An acidic, polar protein surface poses a chemical problem: its carboxylates and amides are well served by water, and a binder that covers them must replace the hydrogen bonds it takes away. The site here is such a surface, mostly helical with a few nonpolar patches, on a nucleotide pyrophosphohydrolase from Gammaproteobacteria. The binder is an antibody Fv. All structures and binding effects are computed predictions, not measurements.

Target: MNLLEKVLFLEQEAADFGFQWETTAQIIEQIQSECMEISEHLQSKQSMNQSGLQEEIGDLLHAVFSLCVYCQFSPQDTLKKTLEKFERRLQAVKTVAKEKKLNNLQGQSFDELMLIWNLAKKRVG

Starting Fv: VH: QVQLVQSGAEVKKPGASVKVSCKASGYNITDFHMHWVRQAPGQGLEWMGRIGHRPQFVKYAPRLQDRVTMTRDTSTSTVYMELSSLRSEDTAVYYCARLSVVFEPYWGQGTTVTVSS VL: DVVMTQSPLSLPVTLGQPASISCKSSQSLQTSKGPNKLNWFQQRPGQSPRRLIYWASRRASGVPDRFSGSGSGTDFTLKISRVEAEDVGVYYCMQTFSARDTFGQGTRLEIK

Predicted complex (target, then binder):
Amino acid sequence: MNLLEKVLFLEQEAADFGFQWETTAQIIEQIQSECMEISEHLQSKQSMNQSGLQEEIGDLLHAVFSLCVYCQFSPQDTLKKTLEKFERRLQAVKTVAKEKKLNNLQGQSFDELMLIWNLAKKRVG
Amino acid sequence: QVQLVQSGAEVKKPGASVKVSCKASGYNITDFHMHWVRQAPGQGLEWMGRIGHRPQFVKYAPRLQDRVTMTRDTSTSTVYMELSSLRSEDTAVYYCARLSVVFEPYWGQGTTVTVSS
Amino acid sequence: DVVMTQSPLSLPVTLGQPASISCKSSQSLQTSKGPNKLNWFQQRPGQSPRRLIYWASRRASGVPDRFSGSGSGTDFTLKISRVEAEDVGVYYCMQTFSARDTFGQGTRLEIK
Repeated sequence: MNLLEKVLFLEQEAADFGFQWETTAQIIEQIQSECMEISEHLQSKQSMNQSGLQEEIGDLLHAVFSLCVYCQFSPQDTLKKTLEKFERRLQAVKTVAKEKKLNNLQGQSFDELMLIWNLAKKRVG
Repeated sequence: QVQLVQSGAEVKKPGASVKVSCKASGYNITDFHMHWVRQAPGQGLEWMGRIGHRPQFVKYAPRLQDRVTMTRDTSTSTVYMELSSLRSEDTAVYYCARLSVVFEPYWGQGTTVTVSS
Repeated sequence: DVVMTQSPLSLPVTLGQPASISCKSSQSLQTSKGPNKLNWFQQRPGQSPRRLIYWASRRASGVPDRFSGSGSGTDFTLKISRVEAEDVGVYYCMQTFSARDTFGQGTRLEIK
């Protein structure tokens, strides 16, 4: 069982046991509270605690997948669709770079990267 | 635009029941809890309970749980609060409210219920 | 049930001066890894309540920065750095840690 299948299995097992969400608004609130915890961790003078940060990021991932399963979507199918979109856009980014006579985008400013990204989005969706 | 519209004012005798409606528009009521909060004249806010997507998750304030019933009709986007065995101290303005923390809150206009002998 | 206790219940304040309202809960409102589930509401005369603060210290959208919240666990404070005439009303803390929400008794802020 891969990890995305395990997420679906555990969410269904929890719901069958009675450990379940009541509304989508509750899940959104949980997602935002996990974002707040990450933000506080990154602003802390103890920001070098990489194990704690990784755990908090993991909690965010889980909360997003809880919403996914609650809405009756497959975590695996949902992630696949998003990665196919990113792969398509990444190929378009490479094409735009080639048209600009760039072998790669190293050294470009963030603003220039976003312009290229927006062009890629317009070309391939 | 989210809007919560409540039924009109009620005058009741002690021992009767009242059922207040709250019609929601501009969102799907199954995505949020609907809360009921009342305020007696010159007094503070009192949380009465909440109802969400699944009626088995309804929660009532312990002081009122023997007398209050909350229901919903998703086909009309309407939530109801019924309070039985009314007493004079139940005289209040009754509000429905969407109180989710991370989404914009909305309050109904309030329904005045007067209980007098 | 979680009991919320506010002090003071009546708060006369001179315009332009700071105001401070205390709220204490009968049990901790902080989850082990999460926010303190404490809200502050303002109710102006004749109006529905308006959320000022959520998660103890986060200002709601459109709330002026003279309002701030602080505290954790069982002890919380709402501060107004400079009271304006429009701040007259009743202020309530409310916990959402329990499935059964509860309000404090309210603090009536008045201009003296």

H: and L: mark the binder's heavy and light chains, and unprefixed residues belong to the target. Numbering is sequential along each chain.

## Step 1

Three mutations enter together: H:aspartate 31 to serine, H:valine 102 to glutamine and L:proline 35 to glutamine. H:Asp31 hydrogen-bonds to Thr24 and, backbone to backbone, to Ala25. H:Val102 rests against Glu29 and Gln32, and L:Pro35 against Ser33 and Met36. Predicted binding vs. the starting design: weaker. No reliable pose emerges, and the three effects cannot be separated.

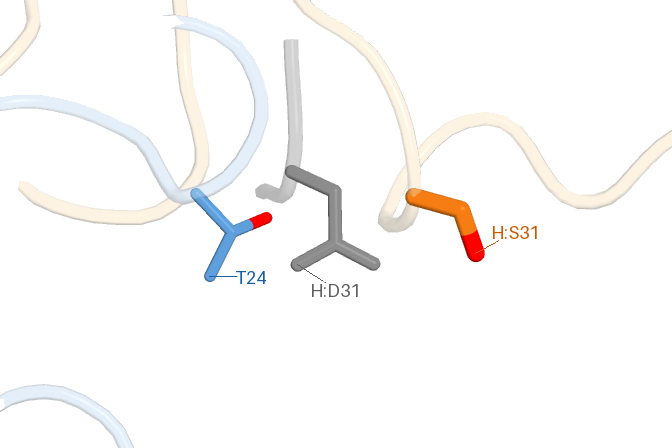
H:aspartate 31 to serine near Thr24, overlaid on the earlier pose, with the old side chain gray, the new one orange and the target blue. In every panel, a dashed line is a polar contact in that particular model; the text follows the consensus of the predictions, so the two can differ.

## Step 2

H:aspartate 31 to threonine changes only the residue bonded to Thr24 and Ala25. Introduced into the starting design, it gives a predicted affinity that is compromised. The new contacts are uncertain, but a hydroxyl may be a poorer partner for Thr24 than a carboxylate.

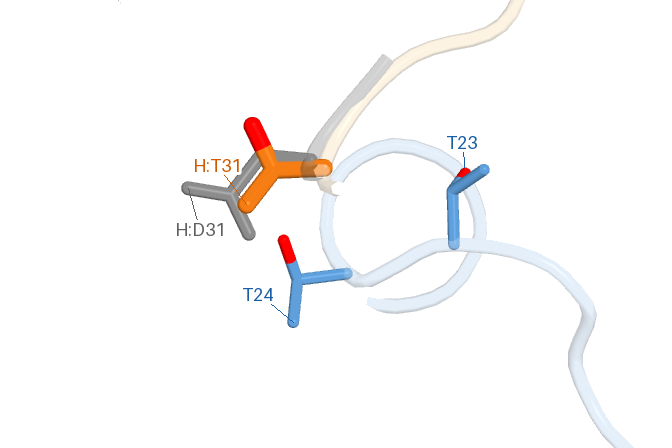
H:aspartate 31 to threonine, overlaid on the earlier pose beside Thr23 and Thr24.

## Step 3

This step combines H:histidine 53 to glycine, H:arginine 54 to lysine and H:phenylalanine 57 to isoleucine in CDR-H2. H:His53 grazes Glu22, Thr23 and Tyr70, H:Arg54 hydrogen-bonds to Gln20, and H:Phe57 lies against Glu22. Direction of predicted binding relative to the start: upward. The variant becomes the current lead.

H:Gly53 brushes Glu22 and Thr23, H:Ile57 keeps the Glu22 contact, and the H:Lys54 backbone bonds to Tyr70 and the Glu22 backbone. Elsewhere, H:Pro55 meets Gln20 and L:Lys37 gains a salt bridge to Glu29. The loop seems to seat better, though no single mutation can take the credit.

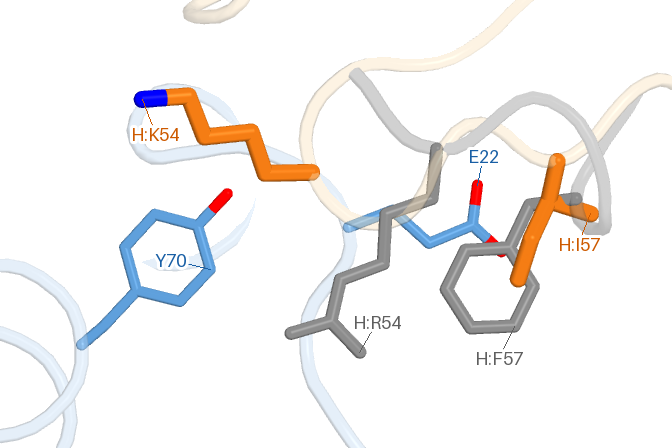
H:arginine 54 to lysine and H:phenylalanine 57 to isoleucine near Glu22 and Tyr70, with the old binder overlaid on the new pose.

## Step 4

H:histidine 33 to tyrosine replaces a CDR-H1 ring that hydrogen-bonds to Glu22 and sits against Thr23 and Gln26. The variant's modelled affinity, compared with that of the current lead, appears far lower. Its pose is unresolved; the longer phenol probably cannot reproduce the imidazole's fit.

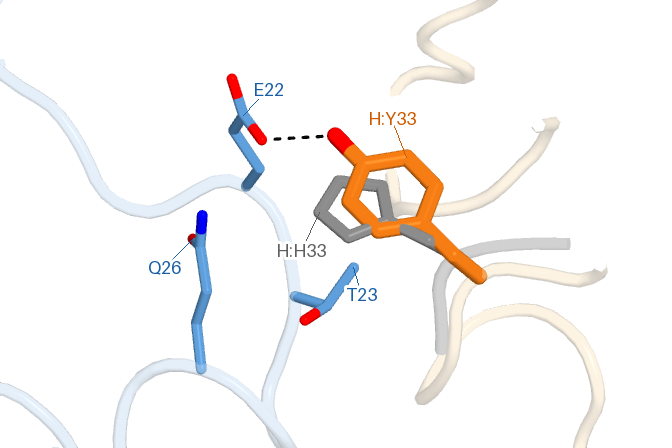
H:histidine 33 to tyrosine, with Glu22, Thr23 and Gln26.

## Step 5

H:phenylalanine 103 to leucine alters the CDR-H3 residue covering Ala25 and Ile28. Predicted outcome: it greatly destabilizes the complex relative to the current lead. Leucine cannot be placed reliably, but may be too small to cover this nonpolar patch as the ring does.

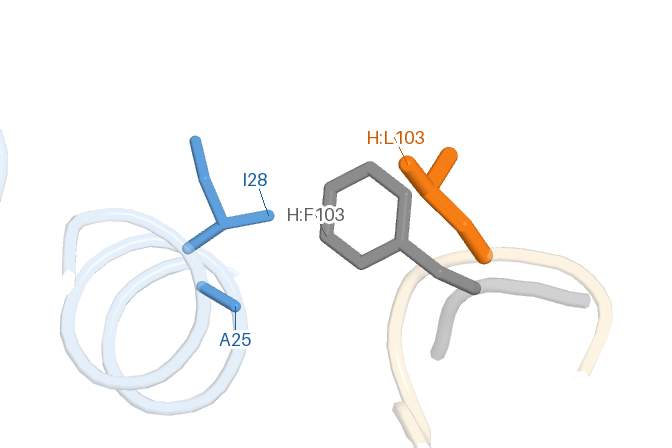
H:phenylalanine 103 to leucine, with Ala25 and Ile28.

## Step 6

L:proline 35 to alanine changes the CDR-L1 contact with Ser33 and Met36. Predicted binding vs. the current lead: much weaker. There is no dependable pose to inspect. Proline plausibly supplies both a packing surface and a backbone restraint that alanine lacks.

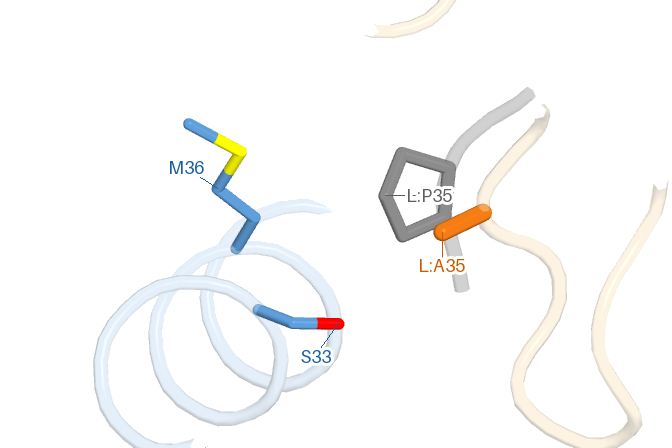
L:proline 35 to alanine, with Ser33 and Met36.

## Step 7

The mutations are H:glycine 52 to leucine, H:isoleucine 57 to valine and L:arginine 58 to lysine. H:Gly52 skims Glu22, H:Ile57 presses against it, and L:Arg58 lies on Met36. Introduced into the current lead, they give a computed affinity that is severely compromised. The geometry is uncertain. Leucine is the largest chemical change and so a suspect, but this step does not isolate it.

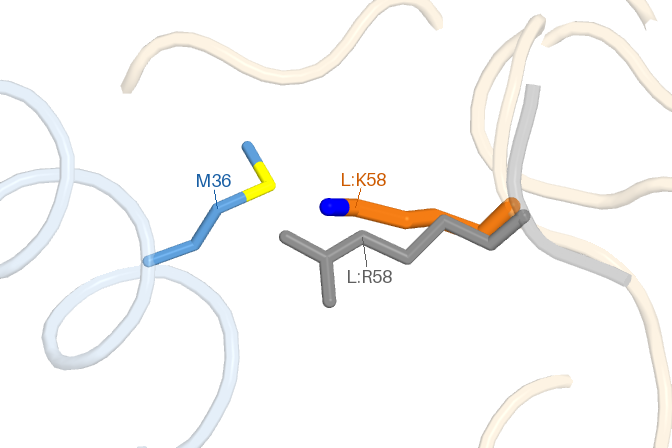
L:arginine 58 to lysine, with Met36.

## Step 8

H:isoleucine 57 to valine, now alone, trims one carbon from a side chain touching Glu22. Direction of predicted change in binding: essentially none, and the current lead stays. Valine still reaches Glu22, which may be enough, although the H:Lys54 backbone bond to Glu22 and the H:Pro55 contact with Gln20 disappear.

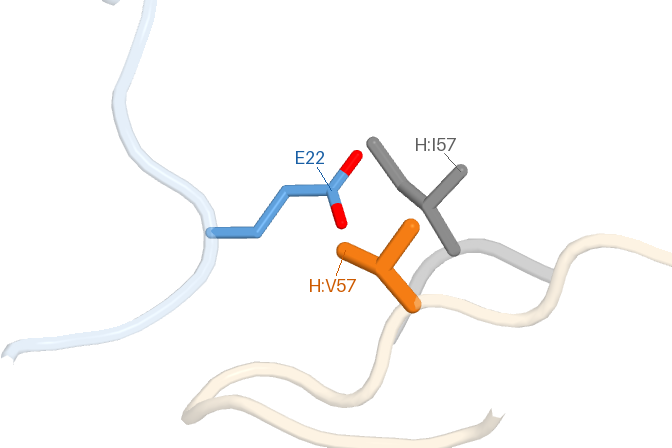
H:isoleucine 57 to valine, with Glu22.

## Step 9

H:glycine 52 to asparagine adds a side chain where the binder only just meets Glu22. The variant's predicted affinity appears far lower than that of the current lead. No trustworthy pose results. Both polar asparagine and the leucine-containing variant of step 7 fare badly, suggesting a need for space or for glycine's backbone freedom.

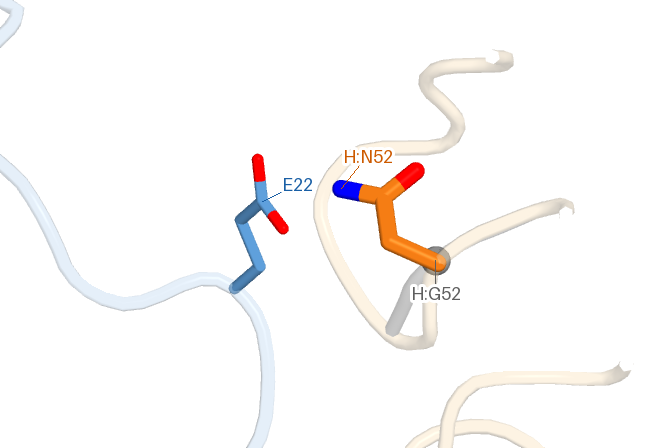
H:glycine 52 to asparagine, with Glu22.

## Step 10

H:lysine 54 to arginine restores the starting residue at a position whose backbone bonds to Glu22 and Tyr70. Predicted outcome: it stabilizes the complex, and the variant replaces the current lead. Arginine keeps both bonds and also leans on Tyr70, while L:Gly34 loses a backbone hydrogen bond to Glu37. The broad guanidinium group likely offers tyrosine more surface than lysine's amine does.

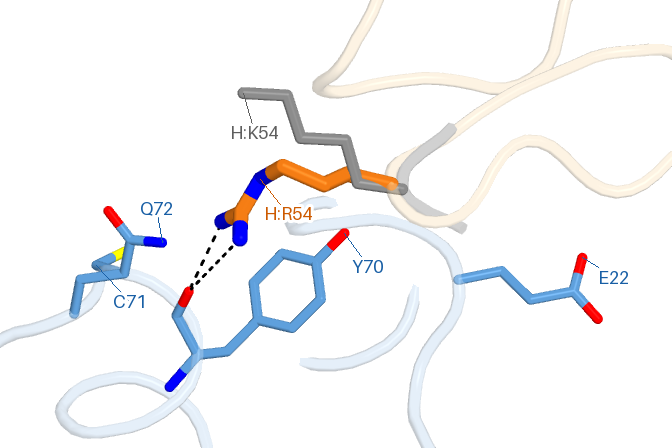
H:lysine 54 to arginine, with Glu22, Tyr70, Cys71 and Gln72.

## Step 11

H:serine 100 to alanine removes a hydroxyl from a CDR-H3 residue in faint contact with Ala25. Predicted binding vs. the current lead: stronger, so the mutation is carried forward. Alanine's own contact remains faint, but backbone hydrogen bonds form from H:Asp31 to Thr24 and from L:Gly34 to Glu37. The benefit may be indirect, through better seating of the other loops.

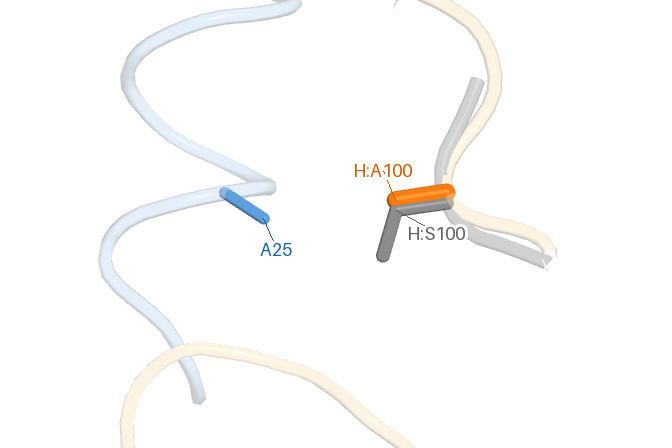
H:serine 100 to alanine, with Ala25.

## Step 12

L:lysine 33 to histidine replaces the salt-bridge partner of Glu55 and Asp59. Introduced into the current lead, it gives a predicted affinity that is roughly conserved, and it is not adopted. Histidine loses both bridges and merely grazes Glu37. Perhaps those ion pairs earn little more than they cost in lost hydration.

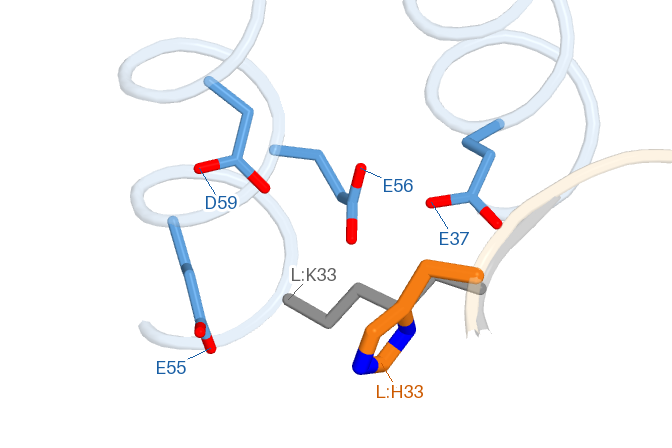
L:lysine 33 to histidine, with Glu37, Glu55, Glu56 and Asp59.

## Step 13

L:arginine 58 to lysine, on its own, changes a CDR-L2 residue lying on Met36. Predicted outcome: it leaves the complex about as stable, and the current lead stands. Lysine also rests on Met36, presumably because either side chain offers a suitable aliphatic stem. Together with step 8, this points to H:Leu52 as the likely liability in step 7.

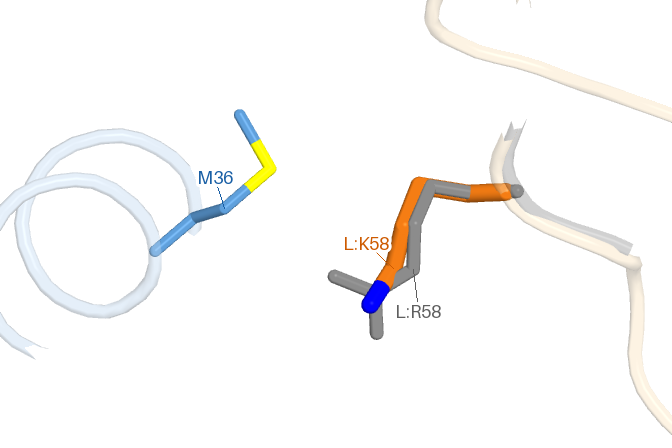
L:arginine 58 to lysine, beside Met36.

## Step 14

H:glycine 53 to alanine adds a methyl group where the loop lightly touches Glu22, Thr23 and Tyr70. Direction of predicted binding from the current lead: steeply downward. Alanine makes a backbone-to-backbone bond with Glu22, while H:His33 loses its packing against that residue. A shift in loop shape is possible, but the contacts hardly explain so large a drop.

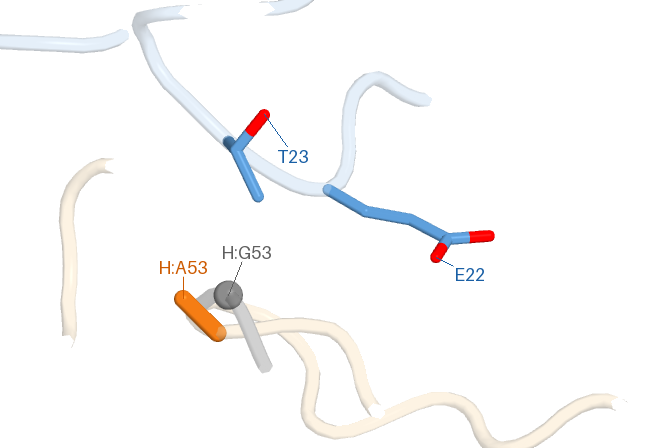
H:glycine 53 to alanine, with Glu22 and Thr23.

## Step 15

This step joins H:aspartate 31 to threonine, H:phenylalanine 32 to leucine and H:alanine 100 to leucine. H:Asp31 holds Thr24 through packing and hydrogen bonds and also bonds to the Ala25 backbone. H:Phe32 rests on Ala25, which H:Ala100 brushes. The variant's computed affinity appears far lower than that of the current lead. No pose is reliable. Reshaping three residues around Ala25 probably spoils the fit, though only the threonine has been tested alone.

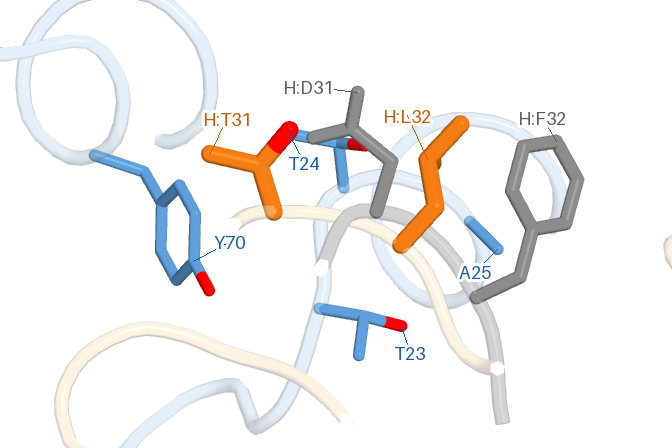
H:aspartate 31 to threonine and H:phenylalanine 32 to leucine, with Thr23, Thr24, Ala25 and Tyr70.

## The resulting design

The best design is the lead from step 11, which differs from the start by H:Gly53, H:Ile57 and H:Ala100. Its predicted binding is far better than that of the start, and its interface is modelled with moderate confidence.

Final Fv: VH: QVQLVQSGAEVKKPGASVKVSCKASGYNITDFHMHWVRQAPGQGLEWMGRIGGRPQIVKYAPRLQDRVTMTRDTSTSTVYMELSSLRSEDTAVYYCARLAVVFEPYWGQGTTVTVSS VL: DVVMTQSPLSLPVTLGQPASISCKSSQSLQTSKGPNKLNWFQQRPGQSPRRLIYWASRRASGVPDRFSGSGSGTDFTLKISRVEAEDVGVYYCMQTFSARDTFGQGTRLEIK

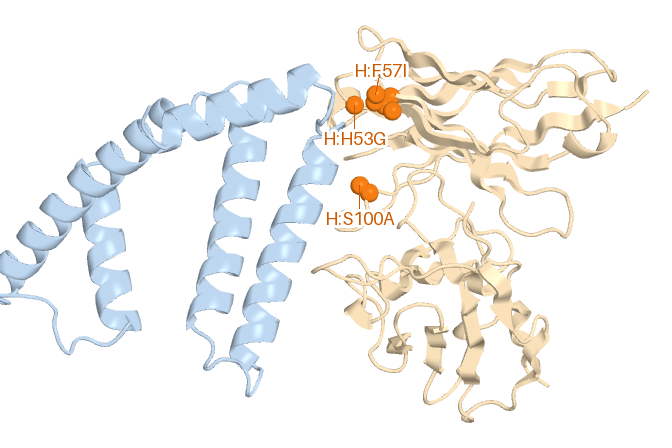
The final complex, with the target pale blue, the binder pale orange and side chains that differ from the start as orange spheres.

## What this target wants

Around Glu22, the predictions favor hydrogen bonding by H:His33 and a loop with H:Gly52 and H:Gly53, followed by H:Arg54 against Tyr70 and a branched aliphatic residue, H:Ile57 or H:Val57. Along the helix, they favor the H:Asp31 carboxylate at Thr24, aromatic H:Phe103 over Ala25 and Ile28, small nonpolar H:Ala100, and rigid L:Pro35 at Ser33. The salt bridges from H:Arg50 to Glu22 and from L:Lys37 to Glu29, and the broad contact of L:Trp55, are present but untested.

L:Lys33 and L:Arg58 each tolerate the substitution tried, so even on this acidic surface a salt bridge is not necessarily important. The predictions disfavor adding side chains at the two CDR-H2 glycines, enlarging H:His33, replacing H:Asp31 with a hydroxyl-bearing residue, and giving up the rings of H:Phe103 or L:Pro35.